User: The target is guanylate kinase from Planctomycetota, possibly a single domain of it: MNEKKSQNTNKKGRLIIISGPSGSGKTTICKQLVKNPKVNRSVSFTTREPRDSEKEGVDYCFVKKSEFEKLVEKGKFIEYADYCGSLYGTPIEPIKEAIHNGETFILAIDVRGALKIMEKIHEVTSIFIMTPDDNTLKQRLRKRLTDSEVEIRKRFKQAKEEMKYSKYYDYCVINDKLDDAVKEIEKILNL

The starting design is an 82-residue minibinder: SREQHLRDKALLEEAKEIVQVLMELEKQAKAAYEKNPSEETKGFYEMVQEILSEVIRLKNAIRRRLLRQRREMEEAEAAANQ

Co-folded model of the target and the binder:
Amino acid sequence: MNEKKSQNTNKKGRLIIISGPSGSGKTTICKQLVKNPKVNRSVSFTTREPRDSEKEGVDYCFVKKSEFEKLVEKGKFIEYADYCGSLYGTPIEPIKEAIHNGETFILAIDVRGALKIMEKIHEVTSIFIMTPDDNTLKQRLRKRLTDSEVEIRKRFKQAKEEMKYSKYYDYCVINDKLDDAVKEIEKILNL
Amino acid sequence: SREQHLRDKALLEEAKEIVQVLMELEKQAKAAYEKNPSEETKGFYEMVQEILSEVIRLKNAIRRRLLRQRREMEEAEAAANQ
Repeated sequence: MNEKKSQNTNKKGRLIIISGPSGSGKTTICKQLVKNPKVNRSVSFTTREPRDSEKEGVDYCFVKKSEFEKLVEKGKFIEYADYCGSLYGTPIEPIKEAIHNGETFILAIDVRGALKIMEKIHEVTSIFIMTPDDNTLKQRLRKRLTDSEVEIRKRFKQAKEEMKYSKYYDYCVINDKLDDAVKEIEKILNL
Repeated sequence: SREQHLRDKALLEEAKEIVQVLMELEKQAKAAYEKNPSEETKGFYEMVQEILSEVIRLKNAIRRRLLRQRREMEEAEAAANQ
């Protein structure tokens, strides 16, 4: 049998899913990982308004609801969902481009989106980011968020629900010290 | 069935363990090739890469089956509550 897959081994990219609850440090970890020029990450589409600190094409692709719905009709998202009245979607074309170009491509997405993608795609590596314990998660939520105590409790509940699904991921990485978590992920990905 | 779901969970954990063993073997095969480049060390490295790729595909197939089973159970529960 001809090893046709071996003739395609050079430059084929790979898809990496990284999930973790709010307060896990997922965003900061992803920022460190993309410092490697072979690593890129997806920019999601959203219908919510940008915040003052956010930039178009960097944090999100901000679009009107009508435009988002047209993209759904055209099949431009591998997954999309409603979160608190705003739509979020993961575009397909950047994934295809990264795979074609031999890149390591990160989808930094929530558990619902991650499960949908893992159900559809044959070759994916998935990493779930956790804190060392519940107290650490609560402390990071309080430190990072300016929201009320009610909102912090709500986000902690959401985080606990998400952690129930960590068992479907290939790897679980505890983010106690950022540098150690990044190094562990780089070892998993052989970067 | 519930028994099949439990067996598939155990199978997924076994597949994850096998992947980790193969990843360590791939790392060693790569180092051996880099230290002593030859057709033999290259061939072994490439063979380990192929085996690892196939086991990852099997692991992913098992996970996909588990996720479908979970989704179907959740849909059946929701329908029963109507």

What does the site look like?

Model: The target presents R112, L115, M118, E119, Y165, K167 and Y168 on helices, S126 and Y171 on strands, and I121 to V124, Y169 and D170 on loops. Every structure and binding outcome here comes from computation rather than experiment.

User: What does L12F do in the binder's first helix? The starting design has no reliable pose, so the leucine's contacts are unknown.

Model: Computed binding goes up sharply. F12 rests against target Y168, and the pairing of aromatic rings probably helps seat the binder. This design becomes the parent sequence, on which mutations are made and against which they are judged.

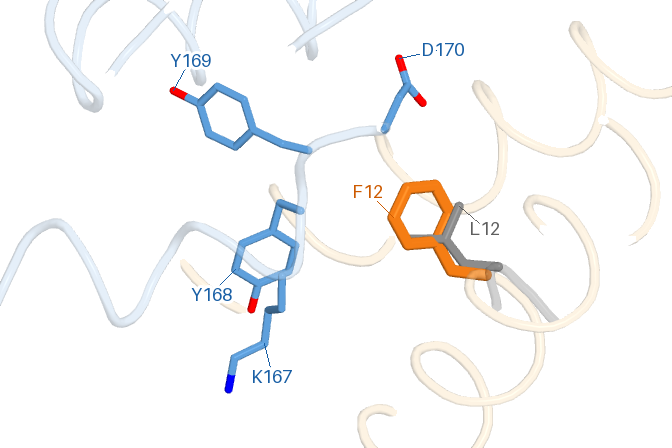
L12F near target K167 to D170, with the old side chain gray, the new one orange and target residues blue. Throughout, dashed lines are the polar contacts of just the one model drawn; the text follows the consensus of the predictions, so the two can differ.

User: In the second helix, binder R63 touches target M118, hydrogen-bonds to S126 and the Y168 backbone, and forms a salt bridge with D170. What about R63F?

Model: The predicted effect is strongly negative, and no dependable pose remains. Phenylalanine supplies neither charge nor side-chain hydrogen bonds, so it likely dismantles that network.

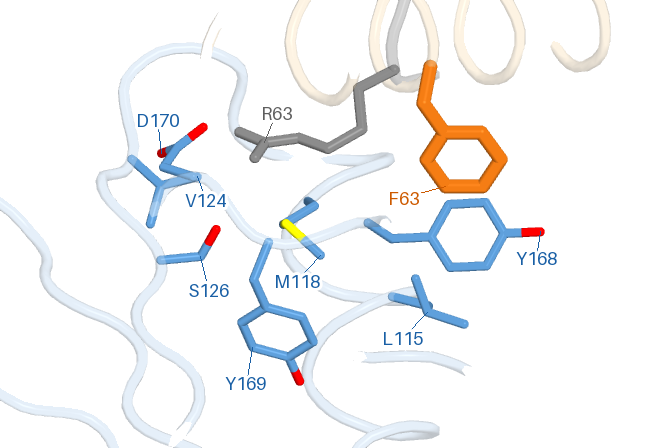
R63F with target residues including M118, S126, Y168 and D170.

User: Binder R71 makes a salt bridge with target E119. How does R71N fare?

Model: It underperforms badly in silico, and the binder cannot be placed with confidence. Asparagine is short and neutral, presumably a poor partner for that glutamate.

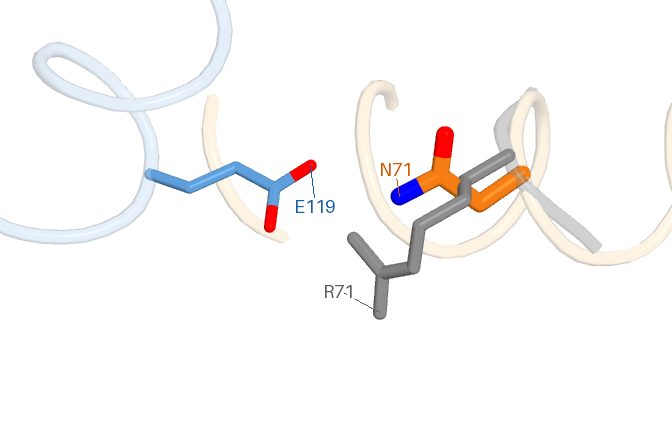
R71N laid onto the parent sequence's pose, beside target E119.

User: Binder R70 lies against target Y165 and Y168. What happens with R70W?

Model: Computed binding goes down. Tryptophan keeps target Y165 but trades Y168 for L115, suggesting that its broad, rigid ring fits poorly against the tyrosine pair.

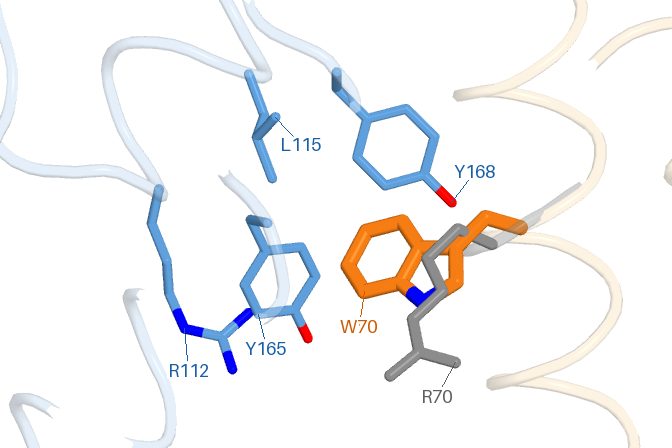
R70W among target R112, L115, Y165 and Y168.

User: And M23F, in the first helix, where the methionine only grazes target Y171 and I188?

Model: This mutation is predicted to diminish binding. F23 brushes target I188 and N190. Elsewhere, binder R64 loses target H122, and binder L67 loses M118 and E119. Binder S53 and R57 pick up target E123, but R57 also nears the like-charged target K12. The ring may unsettle the second helix's packing while adding little itself.

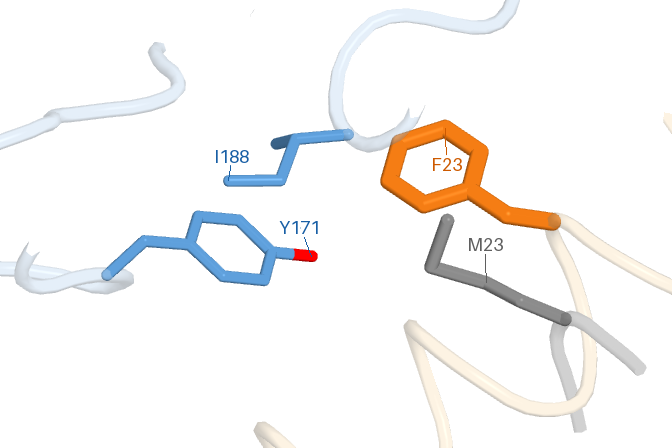
M23F beside target Y171 and I188.

User: What if R71Q puts glutamine in place of the arginine paired with target E119?

Model: Computed binding goes down steeply, with no trustworthy pose. Glutamine reaches farther than asparagine yet also fails to substitute, which points to a need for the positive charge, perhaps along with arginine's length.

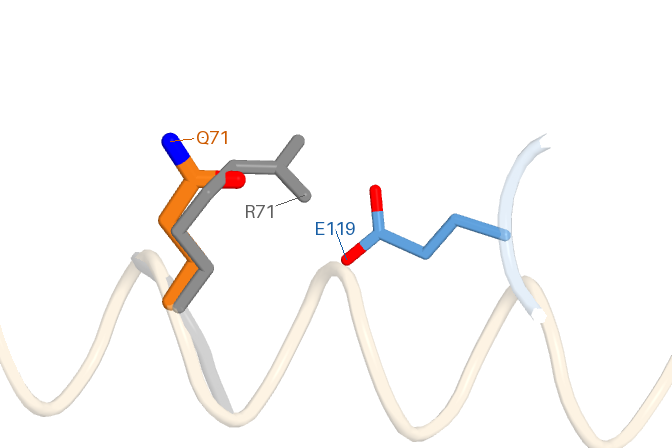
R71Q laid onto the parent sequence's pose, with target E119.

User: How about R63H, at the arginine that engages target M118, S126, Y168 and D170?

Model: The design underperforms by a wide margin in silico and has no convincing pose. Histidine can hydrogen-bond, but it is shorter and mostly neutral, so it probably cannot span the same partners.

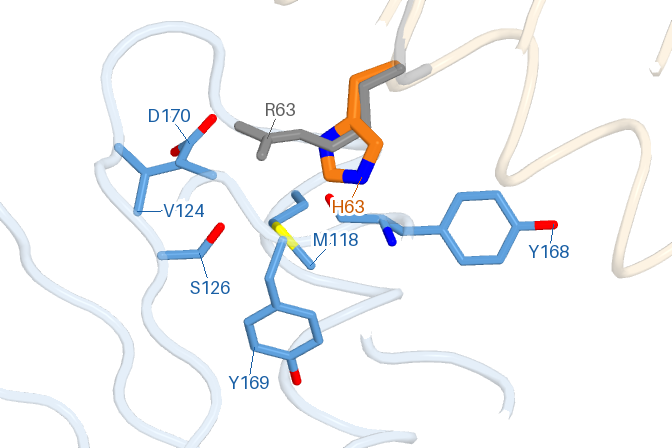
R63H with target M118, V124, S126 and Y168 to D170.

User: Binder Q20, in the first helix, hydrogen-bonds to target Y171. What does Q20N do?

Model: Computed binding is about level. The shorter amide keeps that bond, which may explain why. Binder K59 gains packing against target D170, while binder R64 loses it with target H122. The parent sequence still carries only L12F.

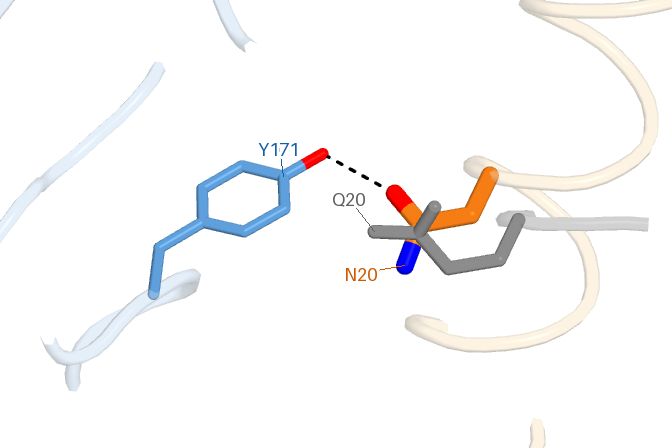
Q20N next to target Y171.

User: What about R70L, replacing the arginine that lies along target Y165 and Y168?

Model: The predicted effect is positive. Leucine keeps both tyrosines, and binder E74 gains a salt bridge with target R112. A compact nonpolar side chain plausibly suits these rings better than charged arginine or bulky tryptophan. R70L joins the parent sequence.

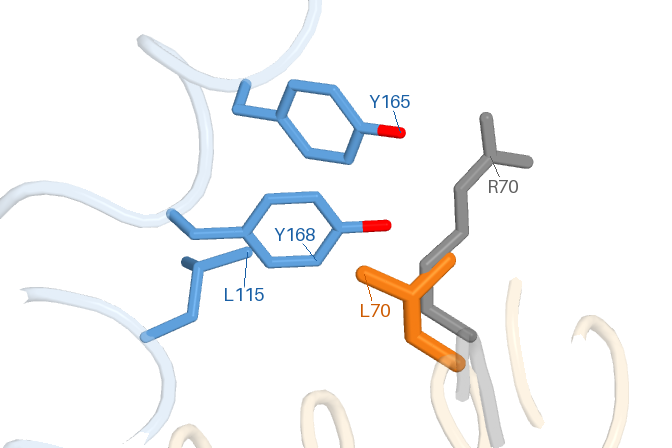
R70L with target L115, Y165 and Y168.

User: In this parent sequence, binder Q20 only skims target Y171. How does Q20N fare here?

Model: The predicted effect is neutral. Asparagine makes similarly faint contact, so the amide's length seems unimportant. Q20 stays.

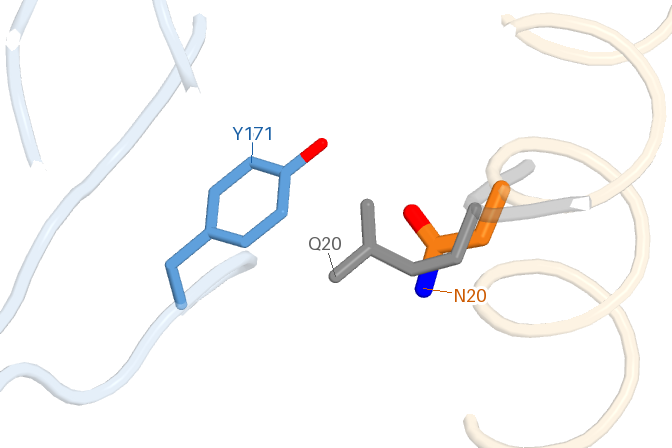
Q20N and target Y171 in close-up.

User: Binder K59, in the second helix, forms a salt bridge with target D170. What follows from K59E?

Model: It is predicted to diminish binding greatly, leaving no reliable pose. Reversing the charge likely turns attraction into repulsion, at the same aspartate that binder R63 uses.

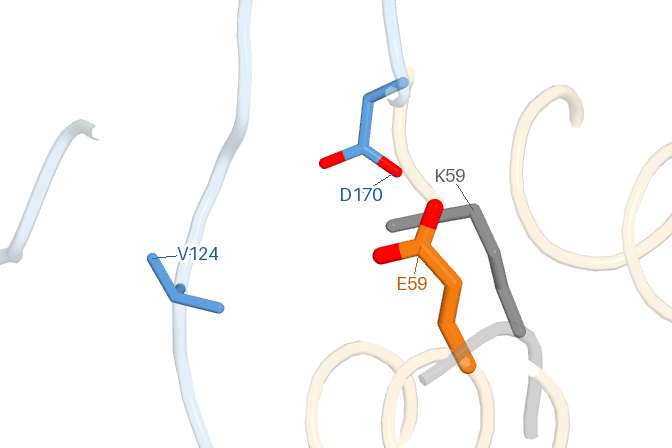
K59E near target V124 and D170.

User: Binder R64 leans on target E119 and hydrogen-bonds to its backbone. And R64W?

Model: That design underperforms in silico. Tryptophan still touches target E119 but loses the backbone bond, so bulk apparently cannot replace the polar contact.

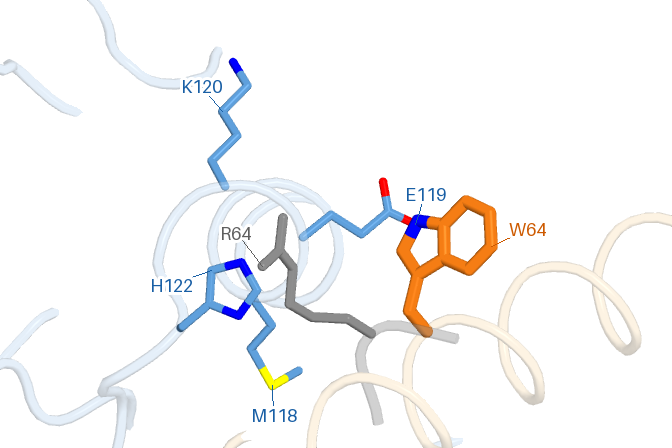
R64W with target M118, E119, K120 and H122.

User: Early in the first helix, binder H5 hydrogen-bonds to target Y168. What does H5V change?

Model: Computed binding hardly moves. Valine has no lasting target contact, and the bridge from binder E74 to target R112 also disappears, so neither interaction looks essential. The mutation is not kept.

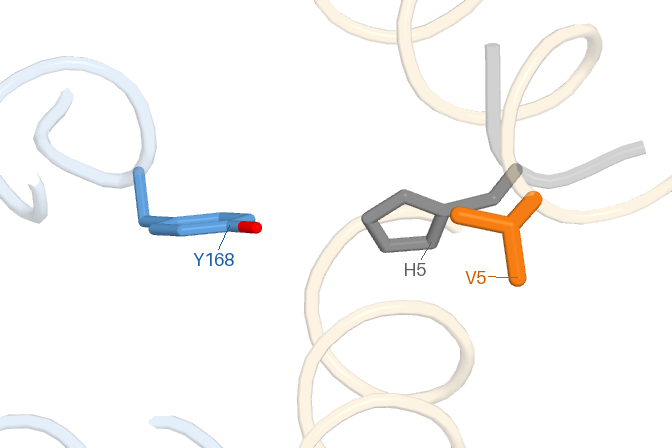
H5V beside target Y168.

User: Binder F12 sits against target Y168. How does F12I compare?

Model: The predicted effect is negative. Isoleucine makes no steady contact, and the pose shifts. Binder K16 moves its hydrogen bond from the backbone of target Y169 to that of D170 and meets Y171, while binder M23 reaches target L189. Binder H5 loses its bond to target Y168, and binder R63 its packing with target M118. Since phenylalanine also beats leucine, its ring probably matters beyond simple hydrophobicity.

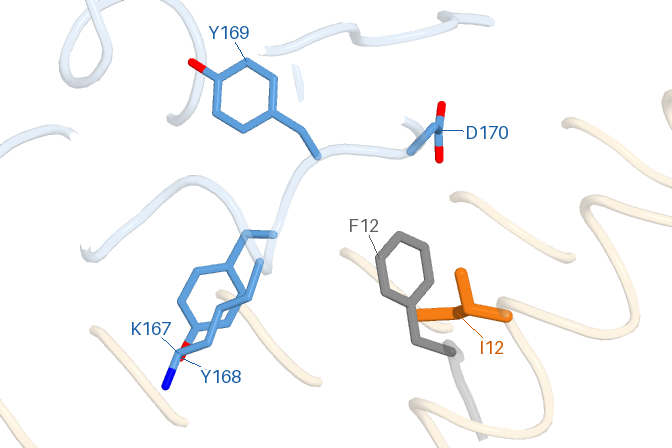
F12I near target K167, Y168, Y169 and D170.

User: Binder K9, in the first helix, just brushes target Y168. What about K9L?

Model: This design outperforms the parent sequence in silico. Leucine settles against target K167 and Y168, likely extending the nonpolar patch beside binder F12. Removing a positive charge near target K167 may also help. K9L is carried forward.

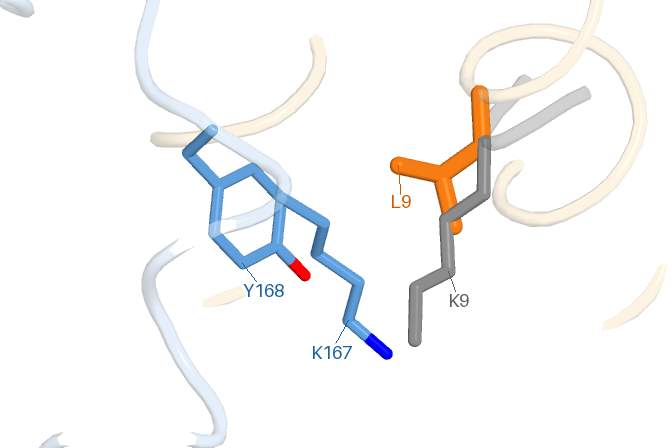
K9L with target K167 and Y168.

User: Binder L66 contacts target Y168 from the second helix. What happens with L66A?

Model: Predicted binding is essentially unchanged. Alanine loses that contact, and binder E74 loses a hydrogen bond to target Y165. The contacts do not explain why this costs so little. L66 stays.

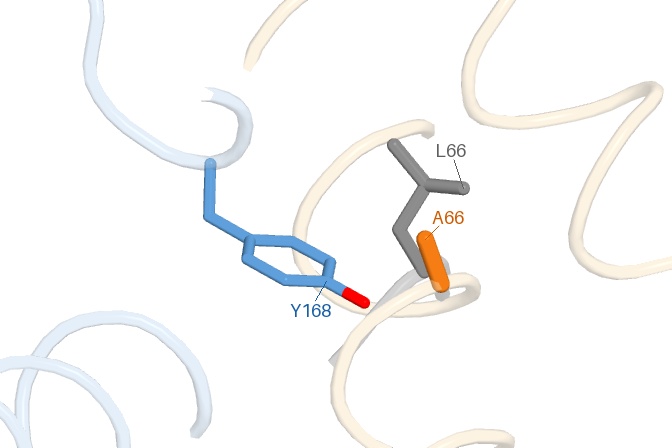
L66A next to target Y168.

User: Binder L58, in the same helix, has no persistent target contact. What does L58E do?

Model: Computed binding holds steady. Glutamate finds no stable partner on the target either, presumably because the position lies outside the interface. The parent sequence is retained.

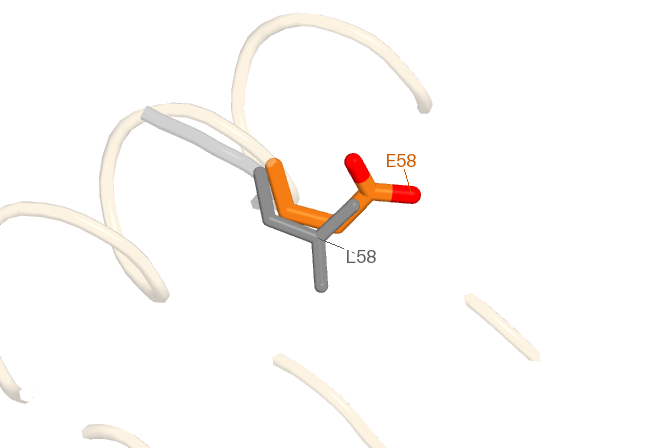
L58E, with no target residue close enough to draw.

User: Which design is best overall?

Model: The one combining K9L, L12F and R70L. It far outperforms the start in silico and has a confidently predicted interface: SREQHLRDLALFEEAKEIVQVLMELEKQAKAAYEKNPSEETKGFYEMVQEILSEVIRLKNAIRRRLLRQLREMEEAEAAANQ

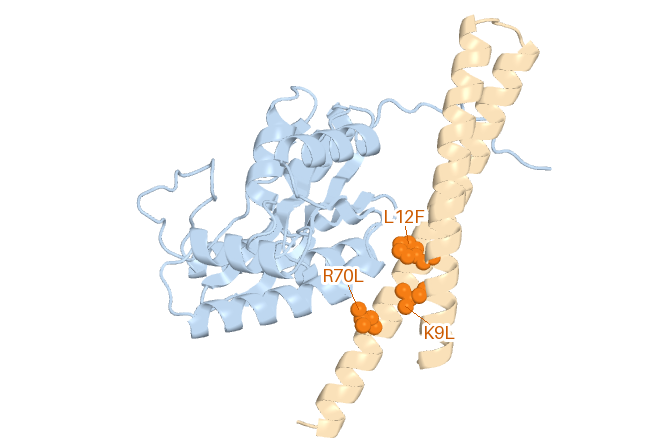
The whole final complex, with the target pale blue, the binder pale orange and side chains that differ from the start as orange spheres.

User: What does this target want from a binder?

Model: The predictions favor nonpolar packing around target Y168: an aromatic ring at binder position 12, and leucines at 9 and 70, which also meet target K167 and Y165 respectively. Binder L67 covers target L115, M118, E119 and Y168, though no mutation tests it.

They also favor long, positively charged side chains on the second helix. Binder K59 and R63 pair with target D170, and binder R71 with target E119. R63 further hydrogen-bonds to target S126 and the backbones of V124 and Y168, while binder R64 engages target E119 and H122.

Binder positions 5, 20, 58 and 66 tolerate the mutations tried, so a modelled contact is not always an important one. The predictions argue most strongly against an acid at binder position 59, neutral replacements at 63 or 71, and leucine at 12. They also disfavor isoleucine at 12 and bulky aromatics at 23, 64 or 70.